# Substitutions in a nanobody designed against TTLL3B

The target was tubulin glycylase 3B (TTLL3B) from Drosophila melanogaster.

Target sequence: LEERMAFIEDYQQTQARSLLLYVREHQPAELISENGTIFSTTLDFALGKVKKMVRHAEHYSLDDARIKPPTPAEIVENQTFMVQSTDVLKSNAKFKVSEKVMAEYARLAGLYLDQIESLRPDYRWDGSRNLWILKPGYQSRGIGIVIRSSLDDILQWTSNNQNKKYIVQKYIERPLLIYRTKFDIRQYMLLTITDTKVSIWTYRDCYLRFSSQEFTMDDLRESIHLTNNSVQKRYKNKTNRDSRLPKNNMWSLDQFKNYLRIMGAPDGSWSKTYNGFKQNLVAVVMASLDETELLQNAFELYGCDFMLDEHYNPILIEINSTPDLSPSTEITARICPMVLKDCIRVVVDLPKNPTAAT

Starting nanobody, numbered sequentially along the chain: EVQLVESGGGLVQAGGSLRLFCAASGFTFDSYAMAWLRQAPGKRREWVAYITRSGSTDYADSVKDRFTISRDNAKNTVSLQMNSLKPEDTAIYFCAADTGWEVVYGESPSDYNYWGQGTQVTVSS

Here is the predicted structure of the unmutated complex.
Amino acid sequence: LEERMAFIEDYQQTQARSLLLYVREHQPAELISENGTIFSTTLDFALGKVKKMVRHAEHYSLDDARIKPPTPAEIVENQTFMVQSTDVLKSNAKFKVSEKVMAEYARLAGLYLDQIESLRPDYRWDGSRNLWILKPGYQSRGIGIVIRSSLDDILQWTSNNQNKKYIVQKYIERPLLIYRTKFDIRQYMLLTITDTKVSIWTYRDCYLRFSSQEFTMDDLRESIHLTNNSVQKRYKNKTNRDSRLPKNNMWSLDQFKNYLRIMGAPDGSWSKTYNGFKQNLVAVVMASLDETELLQNAFELYGCDFMLDEHYNPILIEINSTPDLSPSTEITARICPMVLKDCIRVVVDLPKNPTAAT
Amino acid sequence: EVQLVESGGGLVQAGGSLRLFCAASGFTFDSYAMAWLRQAPGKRREWVAYITRSGSTDYADSVKDRFTISRDNAKNTVSLQMNSLKPEDTAIYFCAADTGWEVVYGESPSDYNYWGQGTQVTVSS
Repeated sequence: LEERMAFIEDYQQTQARSLLLYVREHQPAELISENGTIFSTTLDFALGKVKKMVRHAEHYSLDDARIKPPTPAEIVENQTFMVQSTDVLKSNAKFKVSEKVMAEYARLAGLYLDQIESLRPDYRWDGSRNLWILKPGYQSRGIGIVIRSSLDDILQWTSNNQNKKYIVQKYIERPLLIYRTKFDIRQYMLLTITDTKVSIWTYRDCYLRFSSQEFTMDDLRESIHLTNNSVQKRYKNKTNRDSRLPKNNMWSLDQFKNYLRIMGAPDGSWSKTYNGFKQNLVAVVMASLDETELLQNAFELYGCDFMLDEHYNPILIEINSTPDLSPSTEITARICPMVLKDCIRVVVDLPKNPTAAT
Repeated sequence: EVQLVESGGGLVQAGGSLRLFCAASGFTFDSYAMAWLRQAPGKRREWVAYITRSGSTDYADSVKDRFTISRDNAKNTVSLQMNSLKPEDTAIYFCAADTGWEVVYGESPSDYNYWGQGTQVTVSS
């Protein structure tokens, strides 16, 4: 129940941000009509919602963690907002205000979005469609993953599958694309535990995985949106796909570095991205660490999936505790065995060889 | 026994070039990532360049675009081409064999890598 209420609040906050993003990205004249059905109070509500989110992020209040039931007035305001904002975002409904008034709302939307995005950089990736990805809590390799936009559909889906636990995550609508195609980066991570001390390792090599079709938000098919190899291997590449993309849908790190050079990316872009991988992974591990569960002389290998934004900043998508290390391409046939071989050397062979010089 | 032997060091004028070599024996060379590190007088050992088994390279900011690391798996050698040398490049340069794993939090004992004895590079002004 508390998890359900928290998700409903997240969904409503995301709707407010989505409406403001929609307003910022359109010309004021496109958003208005003399016969418009949408009131300016809908914009006032969205601005107020985001302003409240900015205040909470700046002040780090412990009261933010407490979920309170909405008052009757708050219920009515939320319902009205959800109906009107959905009409704008899904049905292209128009505002009944002057162009001058709409331009001022667009300026304020930009201002508040800039403020919240500076505090929560991940929000800039959300887009205006309020899409959520539902993942089975025990599955991997993309099995059973669906993308949904309707709050009622999401709530009904999770209720109809009550014997299964689902993870509900905001879908990233604005990933970096290479030749109009979605990709992710598989980054391996190793945790080692000796004498109750944790060490976090990242592998210096990685690889990219591409979808088989060009990216579009007009079609939510898995062949476009799920870059997992287990999903993509069931599909053939479209004939109109950019010929510079690999037939096996994978790039080595060297191929990606060459792409960055060709595209004129700033010097050090890969180093920035890789440092971001390190920072993200350390933060997640330390936030999740339970020292009462740390048992001596253990190790764990993880497969971490990242996307990038347009500035090559990493977006952590998933950390898999049972990564697929099967060779599926010439690239994984090279990298995956080396990840395991090097892991054994770090955990077993190097500690047993106390000196290198003889 | 595992051995890494550096060569090619010496005295060179600022702006000059040197090429260092590292000959490896006693282990399966193509199973290891290789690195060059250096230690200037009175300073801690610092990483200079790295090359993975797959051939990916990475460089410290202080040497980027001046130094080039390469490997020859047929000869079990790794080399470091050093161009546009500066007096601050003066150091003992060490060849090291490393795994692909990098510690990003916690302890990284220095004993995880195999090391050579080093070769002196001196850059005069």

All structures and effects on binding were obtained by computation, with none measured experimentally.

## CDR3 and its neighbouring loops

The first candidate, Thr99→Val in CDR3, was predicted to bind about as well as the starting nanobody. Threonine had rested against target Asp342 and Arg345, whereas valine, similar in shape but without the hydroxyl, only grazed these residues and Val346. The pose shifted, binder Asp98 met target Arg204, and binder Gly100 lost its hydrogen bond to target Asp342. The starting nanobody remained the working design.

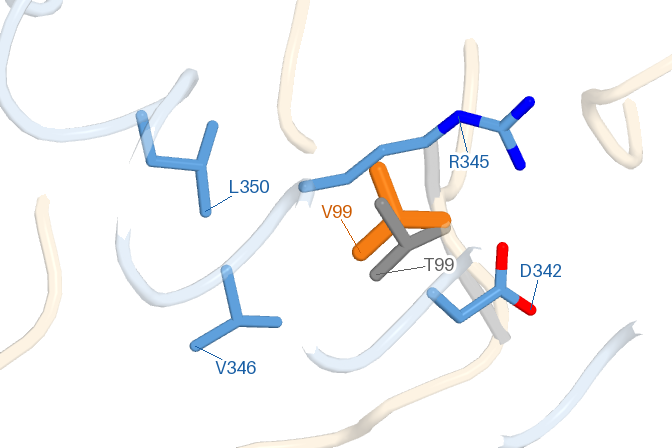
Thr99→Val is shown with the old side chain in gray, the new one in orange, and target Asp342, Arg345, Val346 and Leu350 in blue. Each close-up shows one of several predicted models, with close polar atoms joined by dashes; the text goes by what most predictions agree on, which may be fewer bonds.

With Ser56→Tyr in CDR2, predicted affinity was maintained. Serine had no stable partner, while tyrosine reached target Asp254 and Lys257 and hydrogen-bonded to the lysine. The pose moved, however, and CDR3 lost hydrogen bonds to target Asp342 and Tyr274, which may have offset the gain. The substitution was not kept.

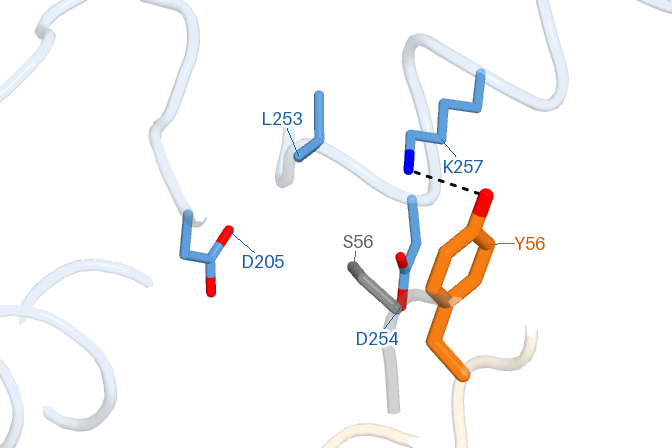
Ser56→Tyr is shown with target Asp205, Leu253, Asp254 and Lys257.

With Ser54→Gly + Glu107→Thr + Tyr114→Ser, the target was expected to be held about equally tightly. Binder positions 54 and 114 made no lasting contact before or after. In CDR3, Thr107 kept the backbone hydrogen bond to target Ser199 but gave up glutamate's salt bridge to target Lys197, suggesting that this charge pair was dispensable. The working design was unchanged.

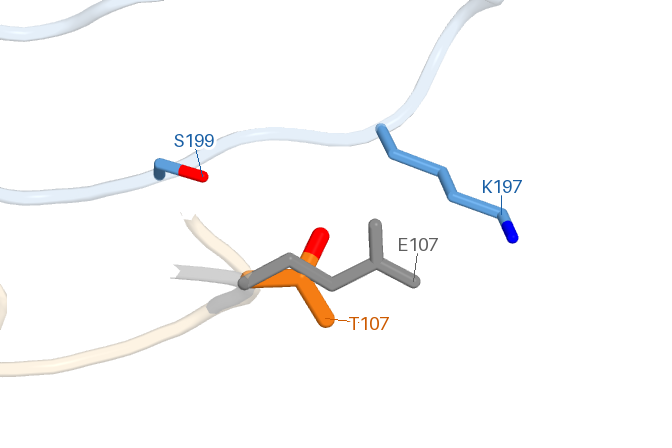
Glu107→Thr is shown with target Lys197 and Ser199.

Carrying Ala33→Thr + Val103→Leu, the nanobody was predicted to bind more readily. In CDR1, Thr33 brushed target Arg204, where alanine had no steady contact, and nearby binder Ser31 gained a hydrogen bond to target Arg345. In CDR3, Leu103 lay against target Trp201 as valine had. The longer aliphatic side chain may have covered that ring better, although neither substitution was tested alone. Both entered the working design.

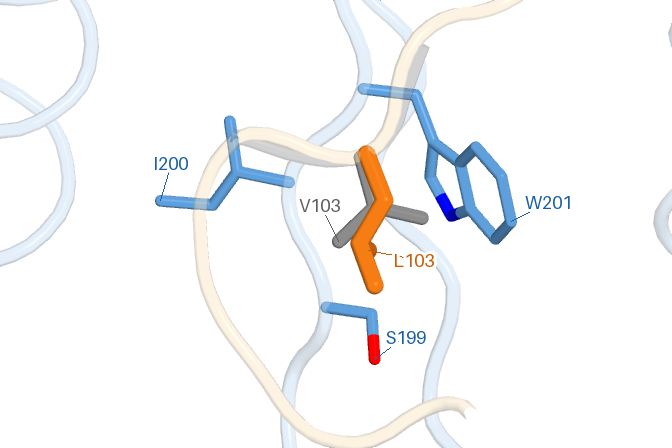
Val103→Leu is shown with target Ser199, Ile200 and Trp201.

## Backbone pairing along the target strand

With Gly100→Tyr in place, the modelled nanobody plausibly bound worse than the working design. Tyrosine preserved glycine's backbone hydrogen bonds to target Arg204 and Asp342 and added contacts with target Tyr203, Arg204 and Asp205. Elsewhere, binder Ser31 lost its hydrogen bonds to target Arg345, and binder Tyr50 left target Arg204. The bulky ring may have disturbed the adjacent loops, and glycine was retained.

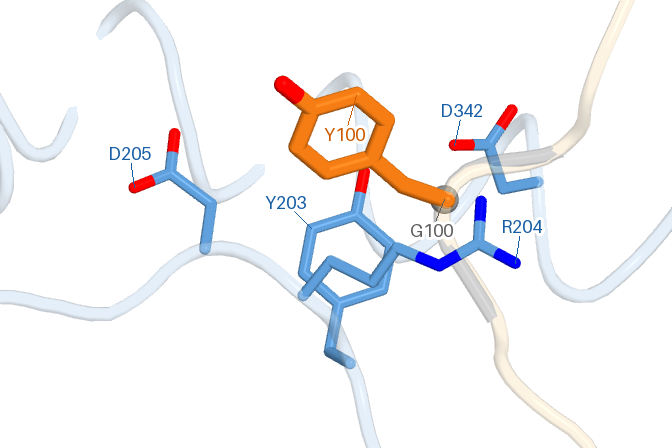
Gly100→Tyr is shown with target Tyr203, Arg204, Asp205 and Asp342.

Against the working design, the Tyr105→Met candidate was computed to bind about the same. Both residues paired through the backbone with target Ile200 and fitted against target Ile200, Val282 and Met286. This patch appeared to accept a sizeable hydrophobic side chain with or without a ring. Tyrosine stayed.

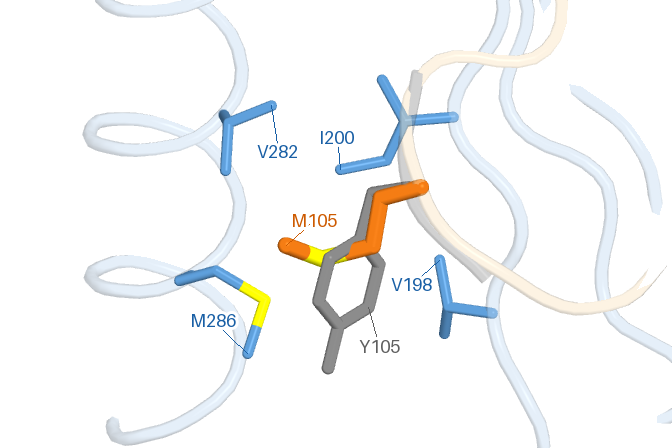
Tyr105→Met is shown with target Val198, Ile200, Val282 and Met286.

## The helical face and adjoining pocket

With Ser54→Tyr in CDR2, predicted affinity increased. Serine had only skimmed target Asp205, Asp254 and Arg334, whereas tyrosine settled against Arg334, probably because an aromatic ring offers a broad surface to arginine's flat guanidinium group. Binder Trp101 and Asn113 also gained hydrogen bonds to the target backbone, although binder Thr99 lost contacts. Tyr54 was carried forward.

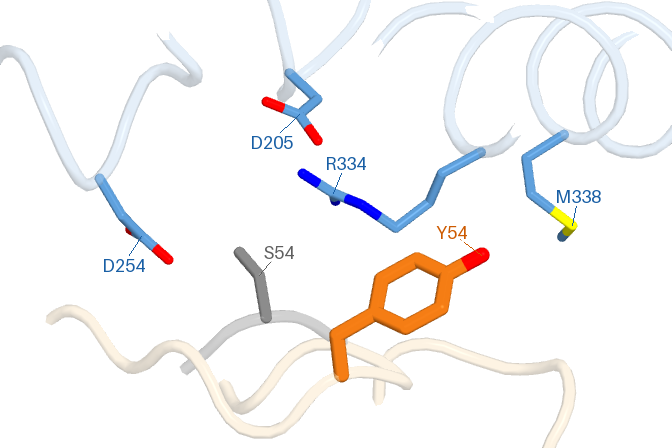
Ser54→Tyr is shown with target Asp205, Asp254, Arg334 and Met338.

Adopting Tyr32→Asp + Asn113→Glu was predicted to leave the target held far more weakly. Binder Tyr32 had leaned on target Arg345, and binder Asn113 had hydrogen-bonded to its backbone. Both new carboxylates formed salt bridges with that arginine, but Glu113 also approached the negatively charged target Asp349, and binder Ser31 lost its bonds to Arg345. Repulsion, lost aromatic packing and the cost of desolvating charges may have outweighed the salt bridges. The pair was discarded.

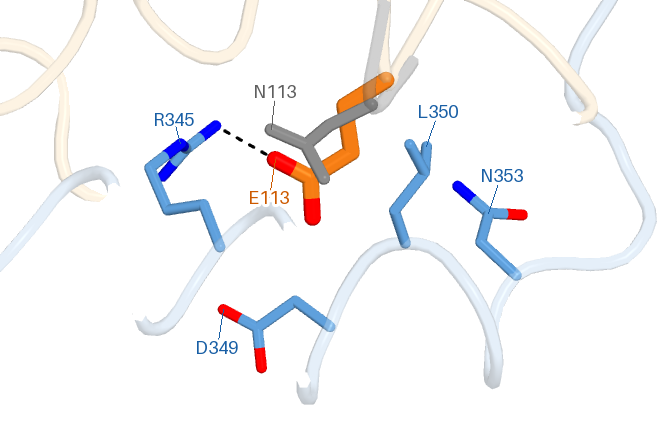
Asn113→Glu is shown with target Arg345, Asp349, Leu350 and Asn353.

The candidate bearing Tyr54→Arg + Lys64→Arg + Leu103→Val bound less readily in the model. Binder Arg54 still touched target Arg334 but now set one positive charge beside another, and Val103 offered target Trp201 a smaller side chain. Framework Arg64 just reached target Ser271, where lysine had no stable contact. Repulsion and reduced packing were both possible causes, and none of the substitutions was kept.

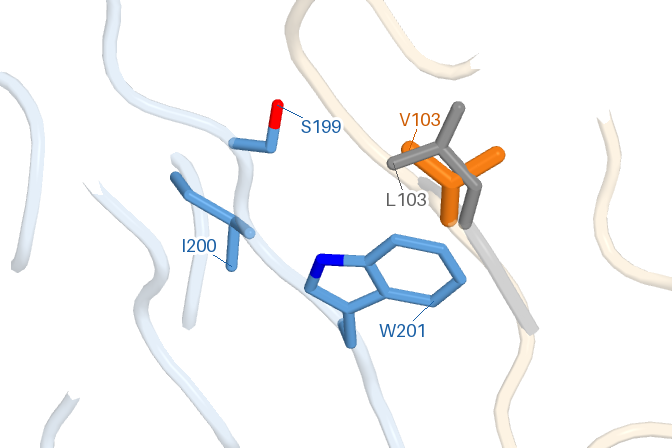
Leu103→Val is shown with target Ser199, Ile200 and Trp201.

With Trp101→Tyr + Ser110→Val in CDR3, the prediction pointed to worse binding. Binder Trp101 had filled a largely hydrophobic pocket between the target's strands and helix. Tyrosine hydrogen-bonded to the backbone of target Val339 instead of Asp342 and lost packing partners including target Tyr188, Met189 and Leu301. Binder position 110 only exchanged glancing contacts, so incomplete filling of the pocket was the likelier, though unproven, explanation. The working design stood.

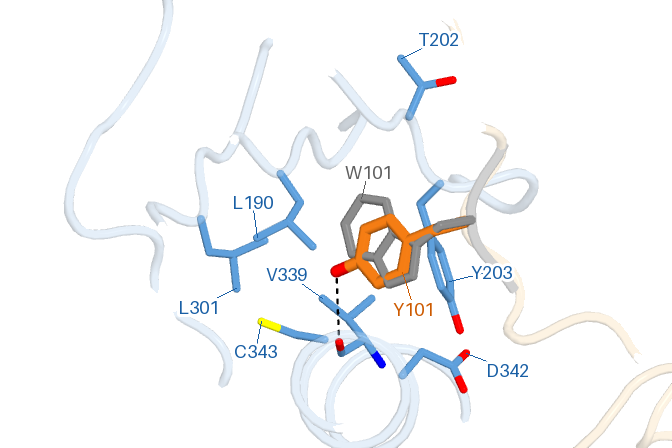
Trp101→Tyr is shown with target Leu190, Thr202, Tyr203, Leu301, Val339, Asp342 and Cys343.

## The rim and core of the interface

Relative to the working design, Thr33→His + Lys64→Arg + Tyr114→His was predicted to bind slightly tighter. None of the replaced residues had a steady contact at this stage. Binder His33 lay against target Met338 and hydrogen-bonded to target Asp342, a mixed site suited to a polar ring, while binder Arg53 lost its salt bridge to that aspartate. Binder His114 hydrogen-bonded to target Asn353, and Arg64 again grazed target Ser271. Their contributions could not be separated, and all three were adopted.

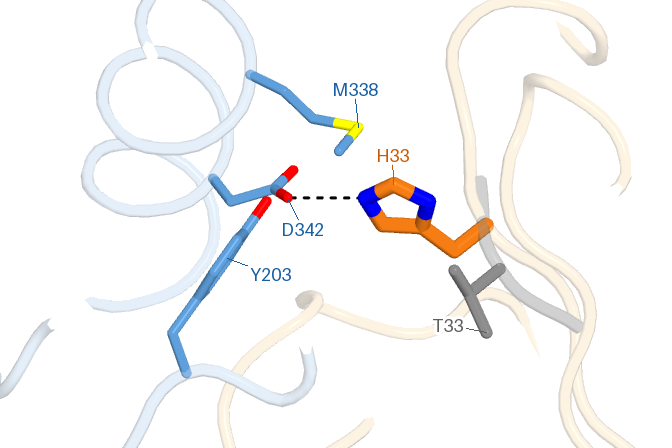
Thr33→His is shown with target Tyr203, Met338 and Asp342.

With Pro109→Trp in CDR3, computed affinity decreased. Proline had sat against target Pro354, while tryptophan spread over target Thr194, Trp201, Leu350 and Pro351. Binder Glu107 lost its backbone hydrogen bond to target Ser199, and binder Ser108 lost its packing against Trp201. Proline's rigidity may have held this stretch in shape, and it was retained.

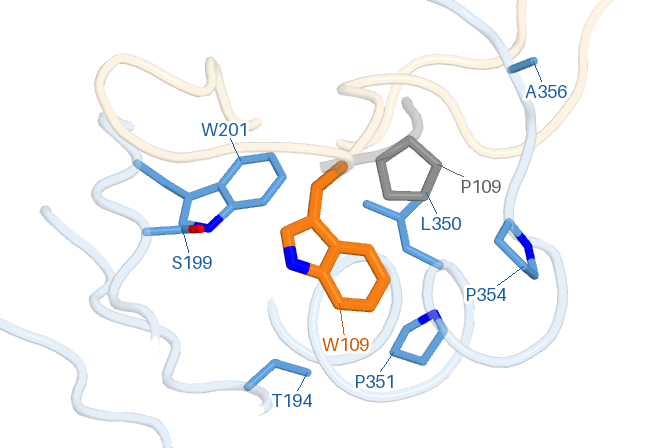
Pro109→Trp is shown with target Thr194, Trp201, Leu350, Pro351 and Pro354.

With Thr57→Glu + Trp101→Thr + Ser110→Val, the target was expected to be held far more weakly. The nanobody could not be placed reliably, so its new contacts were unknown. Binder Thr57 and Ser110 had touched the target only lightly, which made the replacement of pocket-filling Trp101 by a small polar residue the most likely cause. The candidate was set aside.

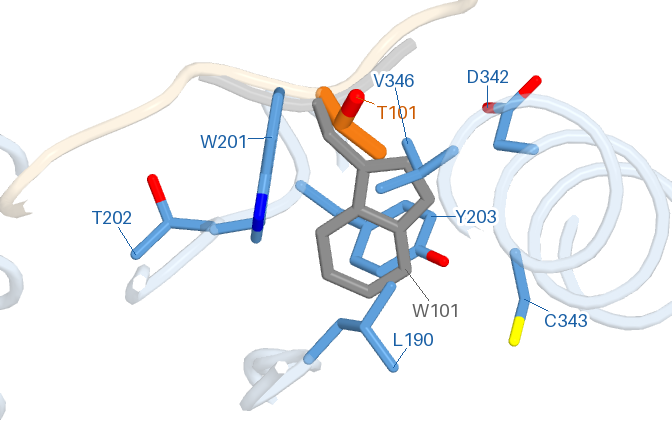
Trp101→Thr is shown with target Leu190, Trp201, Tyr203, Asp342, Cys343 and Val346.

Carrying Ser56→Asn + Leu103→Val, the nanobody was predicted to bind less readily. Binder Ser56 had by now formed a hydrogen bond to target Asp254, which asparagine traded for a faint contact with target Arg334. Val103 still met target Trp201, but binder Ser31 and Tyr32 lost their respective hydrogen bonds and packing with target Arg345. The result was consistent with a preference for Leu103 without isolating it, and neither substitution was kept.

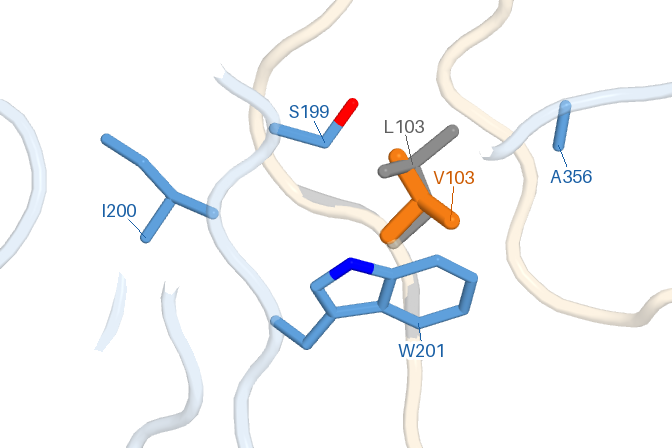
Leu103→Val is shown with target Ser199, Ile200, Trp201 and Ala356.

## The whole interface

The best design carried Ala33→His + Ser54→Tyr + Lys64→Arg + Val103→Leu + Tyr114→His. It was predicted to bind far better than the starting nanobody, with moderate confidence in the modelled interface.

Final sequence: EVQLVESGGGLVQAGGSLRLFCAASGFTFDSYHMAWLRQAPGKRREWVAYITRYGSTDYADSVRDRFTISRDNAKNTVSLQMNSLKPEDTAIYFCAADTGWELVYGESPSDYNHWGQGTQVTVSS

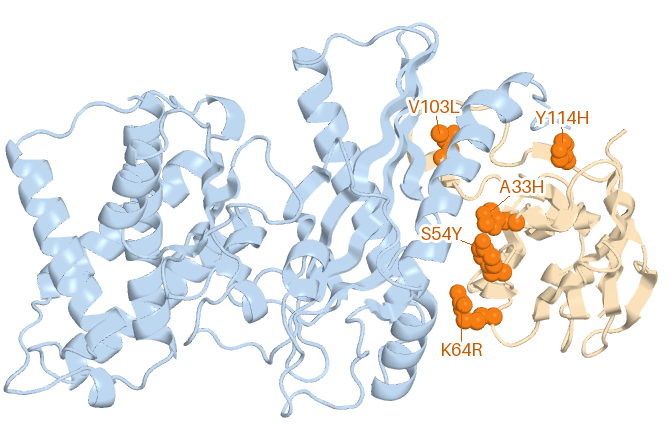
The final complex is shown with the target in pale blue, the binder in pale orange, and side chains that differ from the start as orange spheres.

The predictions favored a CDR3 that paired its backbone with target Ile200, Thr202 and Arg204 and buried Trp101 in the adjoining pocket. On the binder, they favored glycine at 100, proline at 109, probably leucine at 103, and either tyrosine or methionine at 105. Binder Glu102 formed salt bridges with target Arg204 and Lys278 but was never varied.

Around this core, binder Tyr54 against target Arg334 was the only gain traced to a single substitution. Histidines at binder positions 33 and 114 were slightly favored as part of a group, and the better designs kept binder Ser31 and Tyr32 on target Arg345. Added contacts or salt bridges did not by themselves improve predicted binding. Although several substitutions were tested only in combination, the predictions argued against shrinking Trp101, placing bulky rings at 100 or 109, pairing acidic residues at 32 and 113, and putting a positive charge at 54.